The target is the bacterial ribonuclease VapC.

Target sequence: MTGLDCNILVQLALADHPANAATVAVVQAEVQSSNRLVFPPLVINEFLHIITDARRFNPPLTMVEALDWVENFLANPAVGLLEPTPESLRQTLRWMREFNLGRKRILDTHLAAVLHTAGVRRLLTSNPGDFTVFGVFEIITPEKV

Starting binder, an 84-residue minibinder: MRSIEEILDELLEAAKEELEKMKKEGADPEDIKTMEALIQSVEFAKKYNGKYDFMVFLFYNKDGDFIPFPGEKLKELGKELKKQ

This is the structural model for those sequences.
Amino acid sequence: MTGLDCNILVQLALADHPANAATVAVVQAEVQSSNRLVFPPLVINEFLHIITDARRFNPPLTMVEALDWVENFLANPAVGLLEPTPESLRQTLRWMREFNLGRKRILDTHLAAVLHTAGVRRLLTSNPGDFTVFGVFEIITPEKV
Amino acid sequence: MRSIEEILDELLEAAKEELEKMKKEGADPEDIKTMEALIQSVEFAKKYNGKYDFMVFLFYNKDGDFIPFPGEKLKELGKELKKQ
């Protein structure tokens, strides 16, 4: 299993994104190596919010386009949702305290905790520095263009 | 060389034919569901002019076979799509 950060979905969905080709290649390589792509529902919520934002993209995806994209992505058997649990929440709080993390780190820490408590050791992200602090992941990053 | 649209059209037709065969032969419900998901991904890629054809690749293994549907026609179309 390989966990996905939201920035990976954004990079896949935007064909003109500088990292698109590298991200497509890495995601395909993970699936072809029999590594399921997994993430909690919060990653979808973040994706929908970011990809439809006209302040971030010109043009952004419409909400219909973004919903179609998500439904198609989730329909693939190589893609799976991880349910947050009371244990993943407790792990989020433990890591926030242990590493003295502020409000801007809540969502990343929650993602990391859901992955970790589910036994996911591989994480695909364009921001490896955000996740190295937890010390539990093999971090995979698309080659920068 | 064929366009992405022509490749996706043939892939959609071949996948629909395989789905009908699978239903007629009483294939495993999970395999039918996976073929339906492949068809949905091809239709999605066509709707957006091939922009998201990589999602069709999420059904491939490294040998060019659609999982779980190894077939020479689907394999050839998949290899052709990958070259685009």

All structures here are computer models, and every effect on binding is predicted from them rather than measured.

The first variant makes the swaps Q40M, K51I and G71N. Binder Q40, in helix 2, only grazes target E71, N72 and A75; K51, in helix 3, rests against target A15; and G71 sits in a loop without lasting target contact. Predicted binding is improved, and this variant becomes the incumbent. M40 settles against target N72 and A75, I51 keeps the A15 contact, and the binder's N71 stays clear. The backbone of binder M55 gains a hydrogen bond to target N76, while binder S41 loses one to N72. Nonpolar side chains plausibly suit the two target alanines better, though no single swap can take the credit.

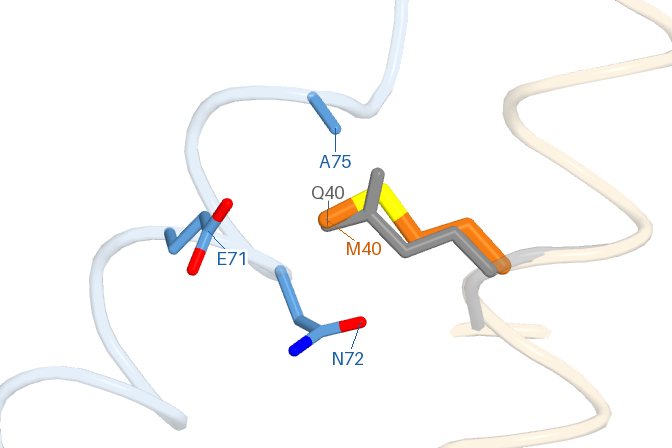
Q40M beside target E71, N72 and A75, with the old side chain in gray, the new one in orange and target residues in blue. Throughout, dashed lines are the polar contacts of just the one model drawn; the text goes by what most predictions agree on, which may be fewer bonds.

Next come M40Y and L58W. In the incumbent, M40 lies against target N72 and A75, and L58, in helix 3, meets target V31. The variant ranks far lower. Y40 hydrogen-bonds to target E71 and, through its backbone, to N72, and W58 contacts V27, F73 and N76 instead of V31. However, binder I51 leaves A15 and the M55 backbone bond to N76 disappears. The bulky rings may gain their local contacts at the expense of the overall fit.

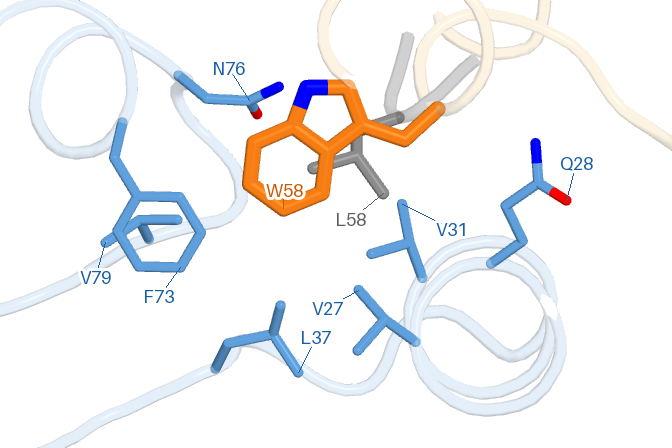
L58W among target V27, Q28, V31, L37, F73, N76 and V79.

Y52A and F54R replace two aromatics in helix 3. Binder Y52 hydrogen-bonds to the backbone of target A13 and leans on A13 and W69, while F54 covers target L12 and V24. Predicted affinity decreases sharply. The model cannot place this variant reliably, so its contacts are unknown. Alanine removes both ring and hydroxyl, and arginine brings charge to a hydrophobic patch; either could account for the loss.

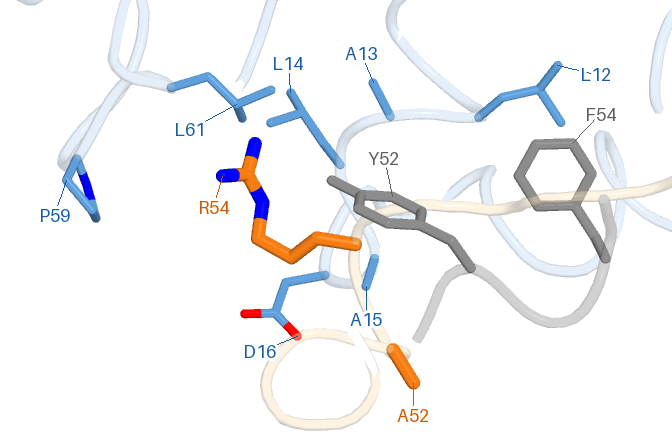
F54R and Y52A, laid onto the incumbent's pose, near target L12, A13, L14, A15 and D16.

The following variant combines M40K, M55F and F57M. Binder M40 touches target N72 and A75, M55 nestles against W69, N72 and F73, and F57 lies along Q28. This combination is predicted to bind more weakly. K40 and F55 keep the same partners, and the backbone bond to N76 survives. M57 only brushes Q28, which binder L58 now contacts. The thinner contact at 57 may matter, as may a charge at 40 or a rigid ring at 55, but the contacts do not single out a cause.

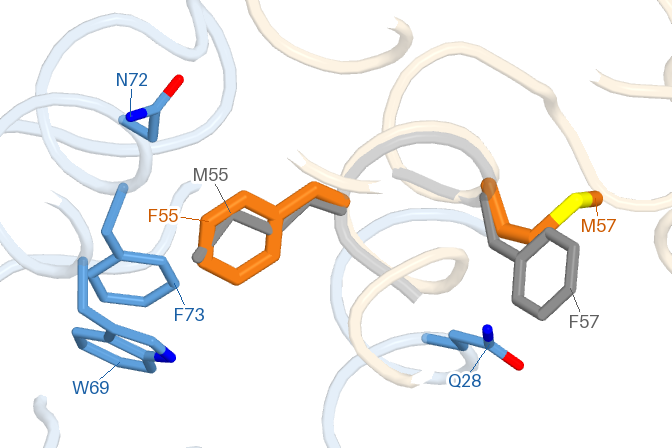
M55F and F57M with target Q28, W69, N72 and F73.

S41V, F54S and F59Y are tried together. Binder S41 just reaches target N72, F54 sits on L12 and V24, and F59 rests against N76 and P77. Predicted binding is greatly reduced, and no dependable binding arrangement emerges. A small polar serine would leave the L12 and V24 patch uncovered, which is a likely cause, although the other two swaps may contribute.

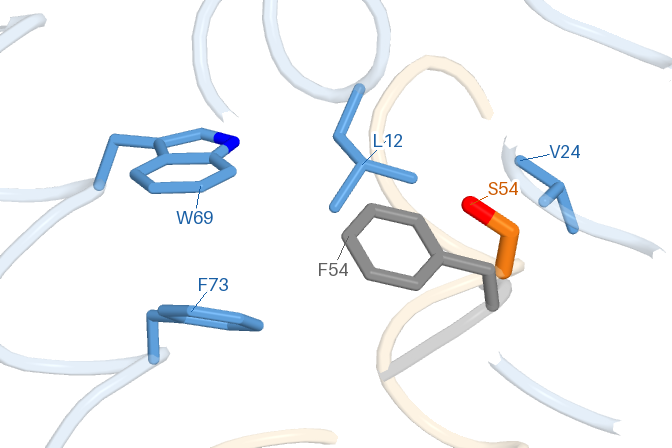
F54S, laid onto the incumbent's pose, with target L12, V24, W69 and F73.

Another variant carries I51K, F54P and Y60Q. Binder I51 contacts target A15, F54 contacts L12 and V24, and Y60, in a loop, skims Q32. It ranks well below the incumbent. The binder shifts on the target: K51 forms a salt bridge with E65, and the backbones of P54 and Q60 hydrogen-bond to N72 and Q32, respectively. Binder Y52 loses its hold on A13, and the M55 bond to N76 goes too. Proline removes the aromatic ring and may distort helix 3, and the new polar contacts apparently cannot compensate.

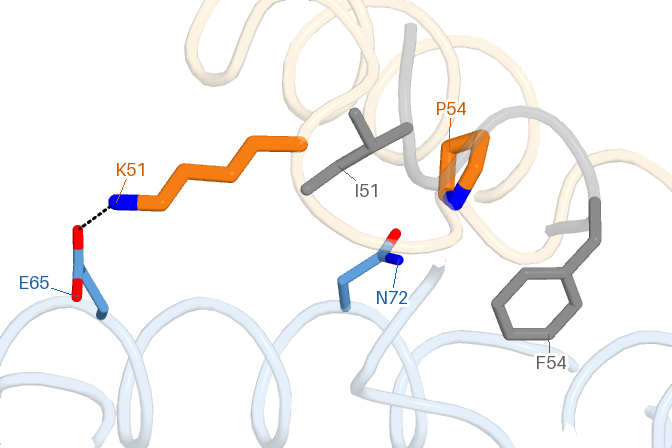
F54P and I51K near target E65 and N72, with the old binder laid onto the new pose.

The next swaps are T34Y, F54L and K82N. Binder T34, in helix 2, lightly touches target P77; F54 covers L12 and V24; and K82, in helix 4, grazes Q28 and Q32. A large decrease in predicted affinity follows. Y34 lies against P77, L54 still reaches L12 and V24, and N82 has no persistent contact. The M55 backbone bond to N76 is lost. Leucine may fill the patch less completely than phenylalanine, but these modest contact changes do not fully explain so large a drop.

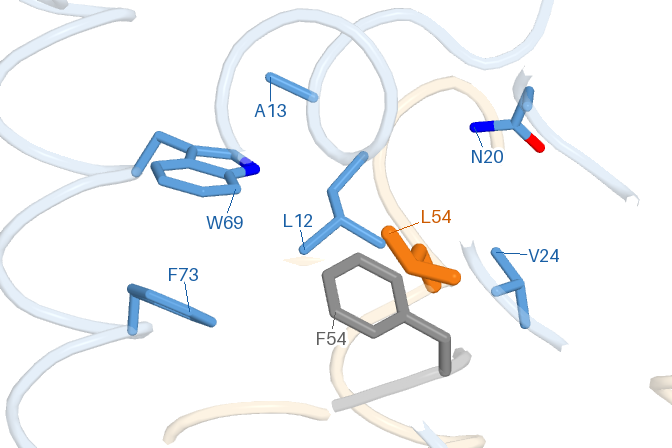
F54L with target L12, A13, N20, V24, W69 and F73.

M55K is paired with K62R. Binder M55 fits against target W69, N72 and F73 and bonds to N76 through its backbone, while K62, in a loop, touches Q32. The pair is predicted to bind much more weakly. The binder moves, leaving K55 only marginally in contact with Q28. R62 adds a hydrogen bond to the Q32 backbone, but binder I51 loses A15, Y52 loses its bond to A13, and F54 loses L12. Burying a lysine charge against the target's aromatic rings is probably costly enough to displace the helix.

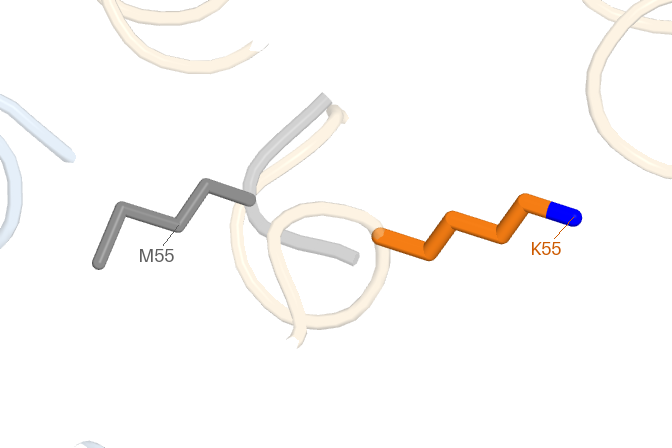
M55K, with the old binder laid onto the new pose and no target residue close enough to be drawn.

F44L, Y52F and F59W alter three aromatic positions. Binder F44, in helix 2, spans target D68, W69 and N72; Y52 engages A13 and W69; and F59 meets N76 and P77. This variant ranks much lower. L44 no longer reaches W69. F52, lacking the hydroxyl, makes no bond to A13 and sits against target L61 and W69, while W59 keeps the old partners. Binder M40 also loses A75, and M55 loses its bond to N76. The ring at 44 and the hydroxyl at 52 both look useful, though their effects cannot be separated from that of F59W.

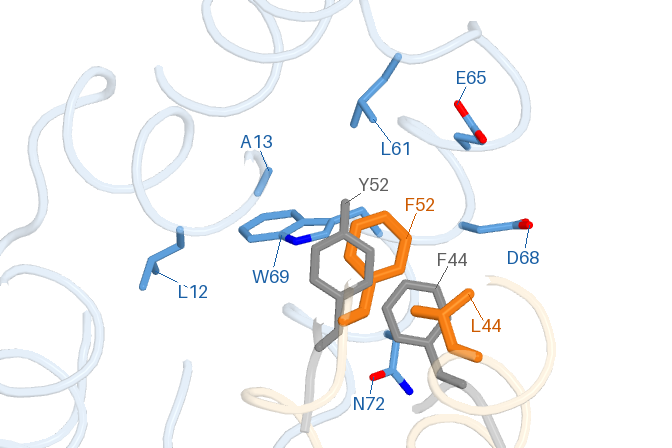
Y52F and F44L with target L12, A13, L61, E65, D68, W69 and N72.

T34N and P70K come next. Binder T34 makes only glancing contact with target P77, and the loop residue P70 has no consistent target partner. The variant is predicted to bind more tightly and takes over as the incumbent. N34 sits more closely against P77, while K70 remains away from the target. A better fit at this edge may help, or replacing proline may act indirectly through the binder's loop; neither swap is tested alone.

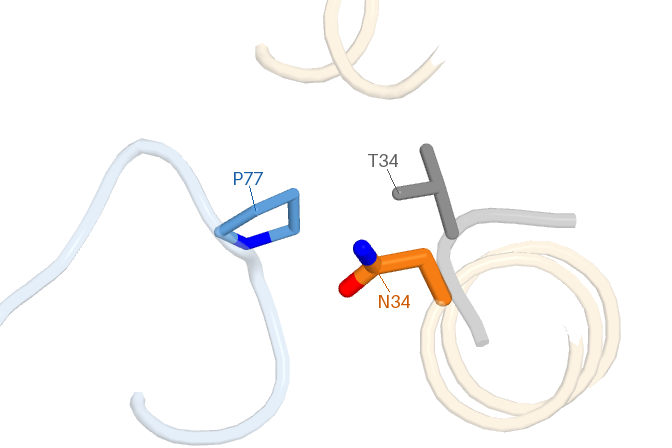
T34N beside target P77.

On this new incumbent, the swaps are N34K, L58F and F59W. Binder N34 touches target P77, L58 now fits against V27 and V31, and F59 lies on N76 and P77. Predicted affinity decreases substantially. All three replacements keep those partners, F58 also reaches target L37, and hydrogen bonds appear from binder Y48 to D68 and from the F57 backbone to Q28. Yet the Y52 bond to A13, the M55 bond to N76 and the M40 contact with N72 all vanish. As in the earlier variants containing W58 or W59, extra bulk may keep helix 3 from seating properly.

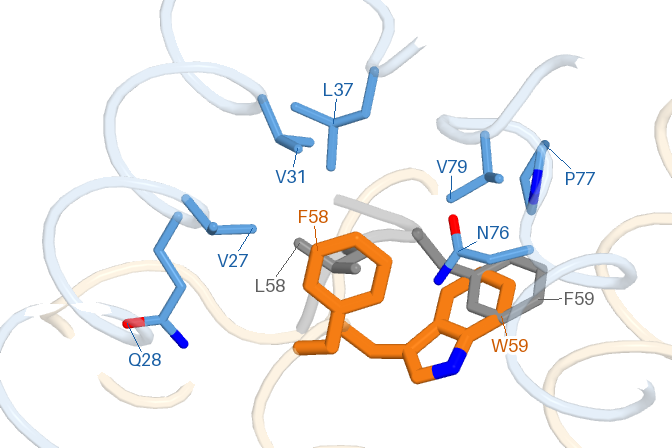
L58F and F59W with target V27, Q28, V31, L37, N76, P77 and V79.

The following variant has L11M, S41A and F57L. Binder L11, in helix 1, makes no regular target contact, S41 brushes N72, and F57 rests on Q28. Predicted binding is essentially unchanged, so the incumbent stays. M11 remains off the interface, A41 still brushes N72, and L57 maintains the Q28 contact. This suggests that neither the hydroxyl at 41 nor an aromatic ring at 57 is required.

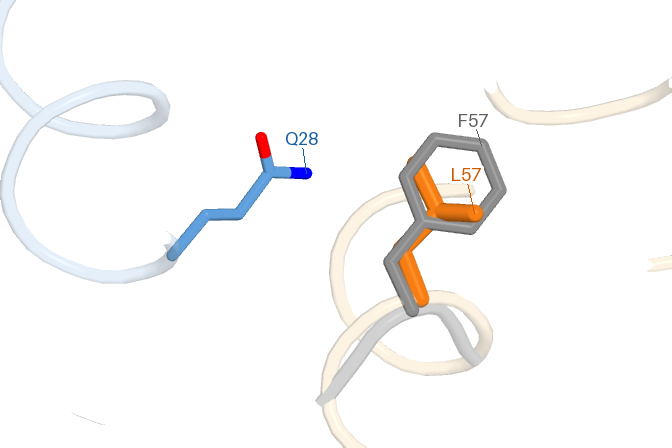
F57L beside target Q28.

Y48D, F54H and F57M are made together. Binder Y48, in helix 2, grazes target E65, F54 covers L12 and V24, and F57 contacts Q28. The result ranks far below the incumbent. D48 has no stable contact, H54 keeps V24 but not L12, and M57 again scarcely reaches Q28. Binder K47 loses its salt bridge to target D68, and L58 loses V27. Histidine is probably too small and polar for its patch, and an aspartate near the target's acidic E65 and D68 may add repulsion.

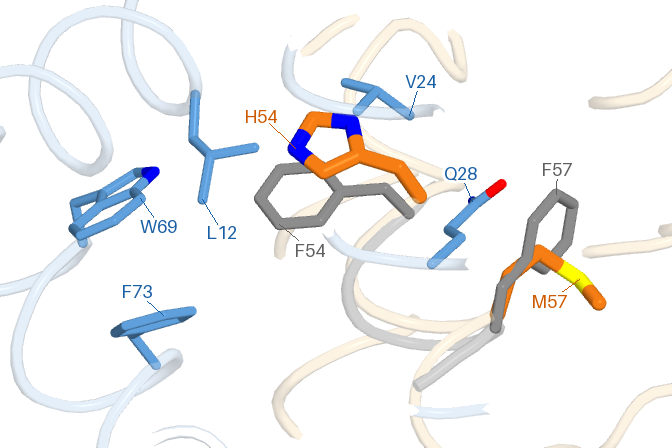
F54H and F57M with target L12, V24, Q28, W69 and F73.

Next are M40L, S41E and Y60R. Binder M40 now stretches across target E71, N72 and A75, while S41 and Y60 lightly touch N72 and Q32, respectively. Predicted binding is strongly reduced, and the variant's position on the target is too uncertain to read contacts from. Glutamate may be too large for a site that accepts serine and alanine, and branched leucine may fit less well than methionine. Both explanations are tentative.

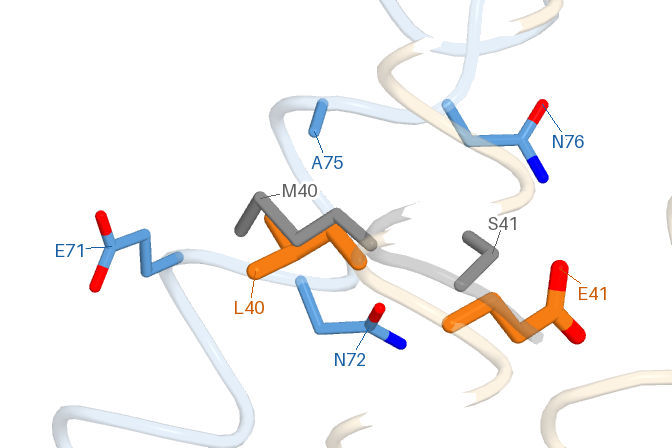
M40L and S41E with target E71, N72, A75 and N76.

Y52I, F59R and K62F follow. Binder Y52 bonds to the target's A13 backbone and contacts W69, F59 sits against N76 and P77, and K62 touches Q32. The variant is predicted to bind far more weakly, with no trustworthy placement on the target. Isoleucine cannot supply tyrosine's side-chain hydrogen bond, and arginine puts a flexible, charged group where a ring met proline, so two anchors may be lost at once.

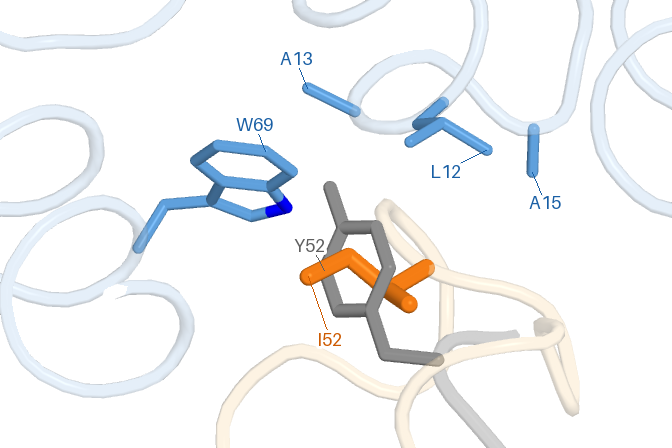
Y52I with target L12, A13, A15 and W69.

A37E and K62D each introduce an acidic side chain. Binder A37, in helix 2, sits against target A75, and K62 lies along Q32. Predicted affinity decreases steeply, and the model settles on no reliable complex. The close approach of two alanines probably leaves little room for glutamate, although the shorter, oppositely charged side chain at 62 could also be responsible.

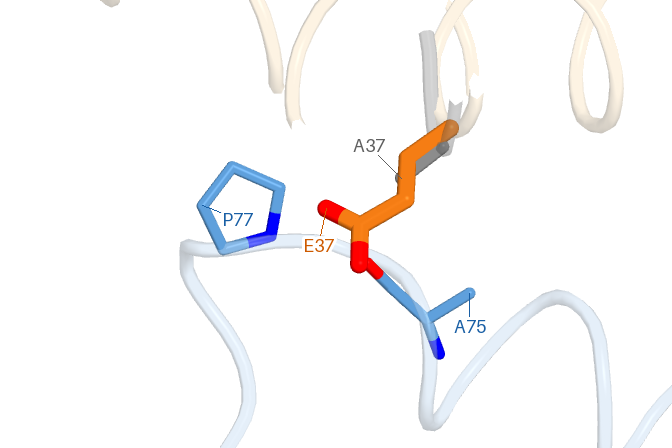
A37E beside target A75 and P77.

The best design overall is the incumbent carrying Q40M, K51I and G71N together with T34N and P70K. It ranks far higher than the starting binder, and its interface is modelled with confidence.

Final sequence: MRSIEEILDELLEAAKEELEKMKKEGADPEDIKNMEALIMSVEFAKKYNGIYDFMVFLFYNKDGDFIPFKNEKLKELGKELKKQ

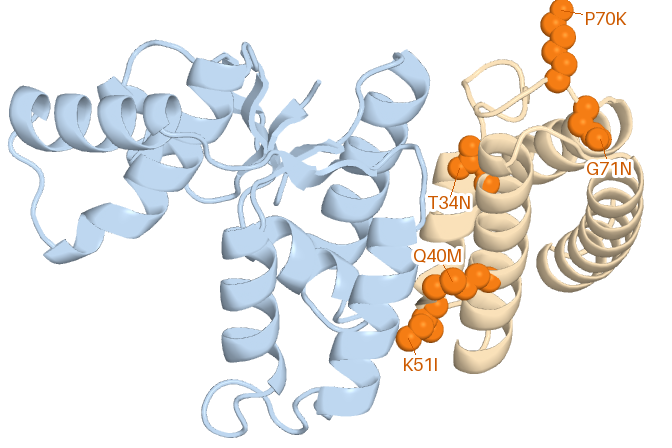
The final complex, with the target in pale blue, the binder in pale orange and side chains that differ from the start as orange spheres.

The predictions favor a largely hydrophobic interface carried by binder helices 2 and 3, though the grouped swaps make each individual preference an inference. In helix 3, they favor phenylalanine at 54 over target L12 and V24, tyrosine at 52 to reach both W69 and the A13 backbone, and methionine at 55 against W69, N72 and F73, with its backbone bonded to N76. Leucine at 58 suits V27 and V31, phenylalanine at 59 suits N76 and P77, and isoleucine at 51 suits A15. Position 57 accepts phenylalanine or leucine against Q28.

In helix 2, the favored residues are phenylalanine at 44 against target W69, methionine at 40 along E71, N72 and A75, small side chains at 37 and 41, asparagine at 34 beside P77, and lysine at 47 to pair with D68. Lysine at 62 provides a loop contact with Q32. The changes to avoid are replacing Y52 or F54, putting charge at 54 or 55, enlarging 58 or 59, and adding acidic residues at 37, 41, 48 or 62. In these models, new hydrogen bonds do not make up for disturbing the way helix 3 sits on the target.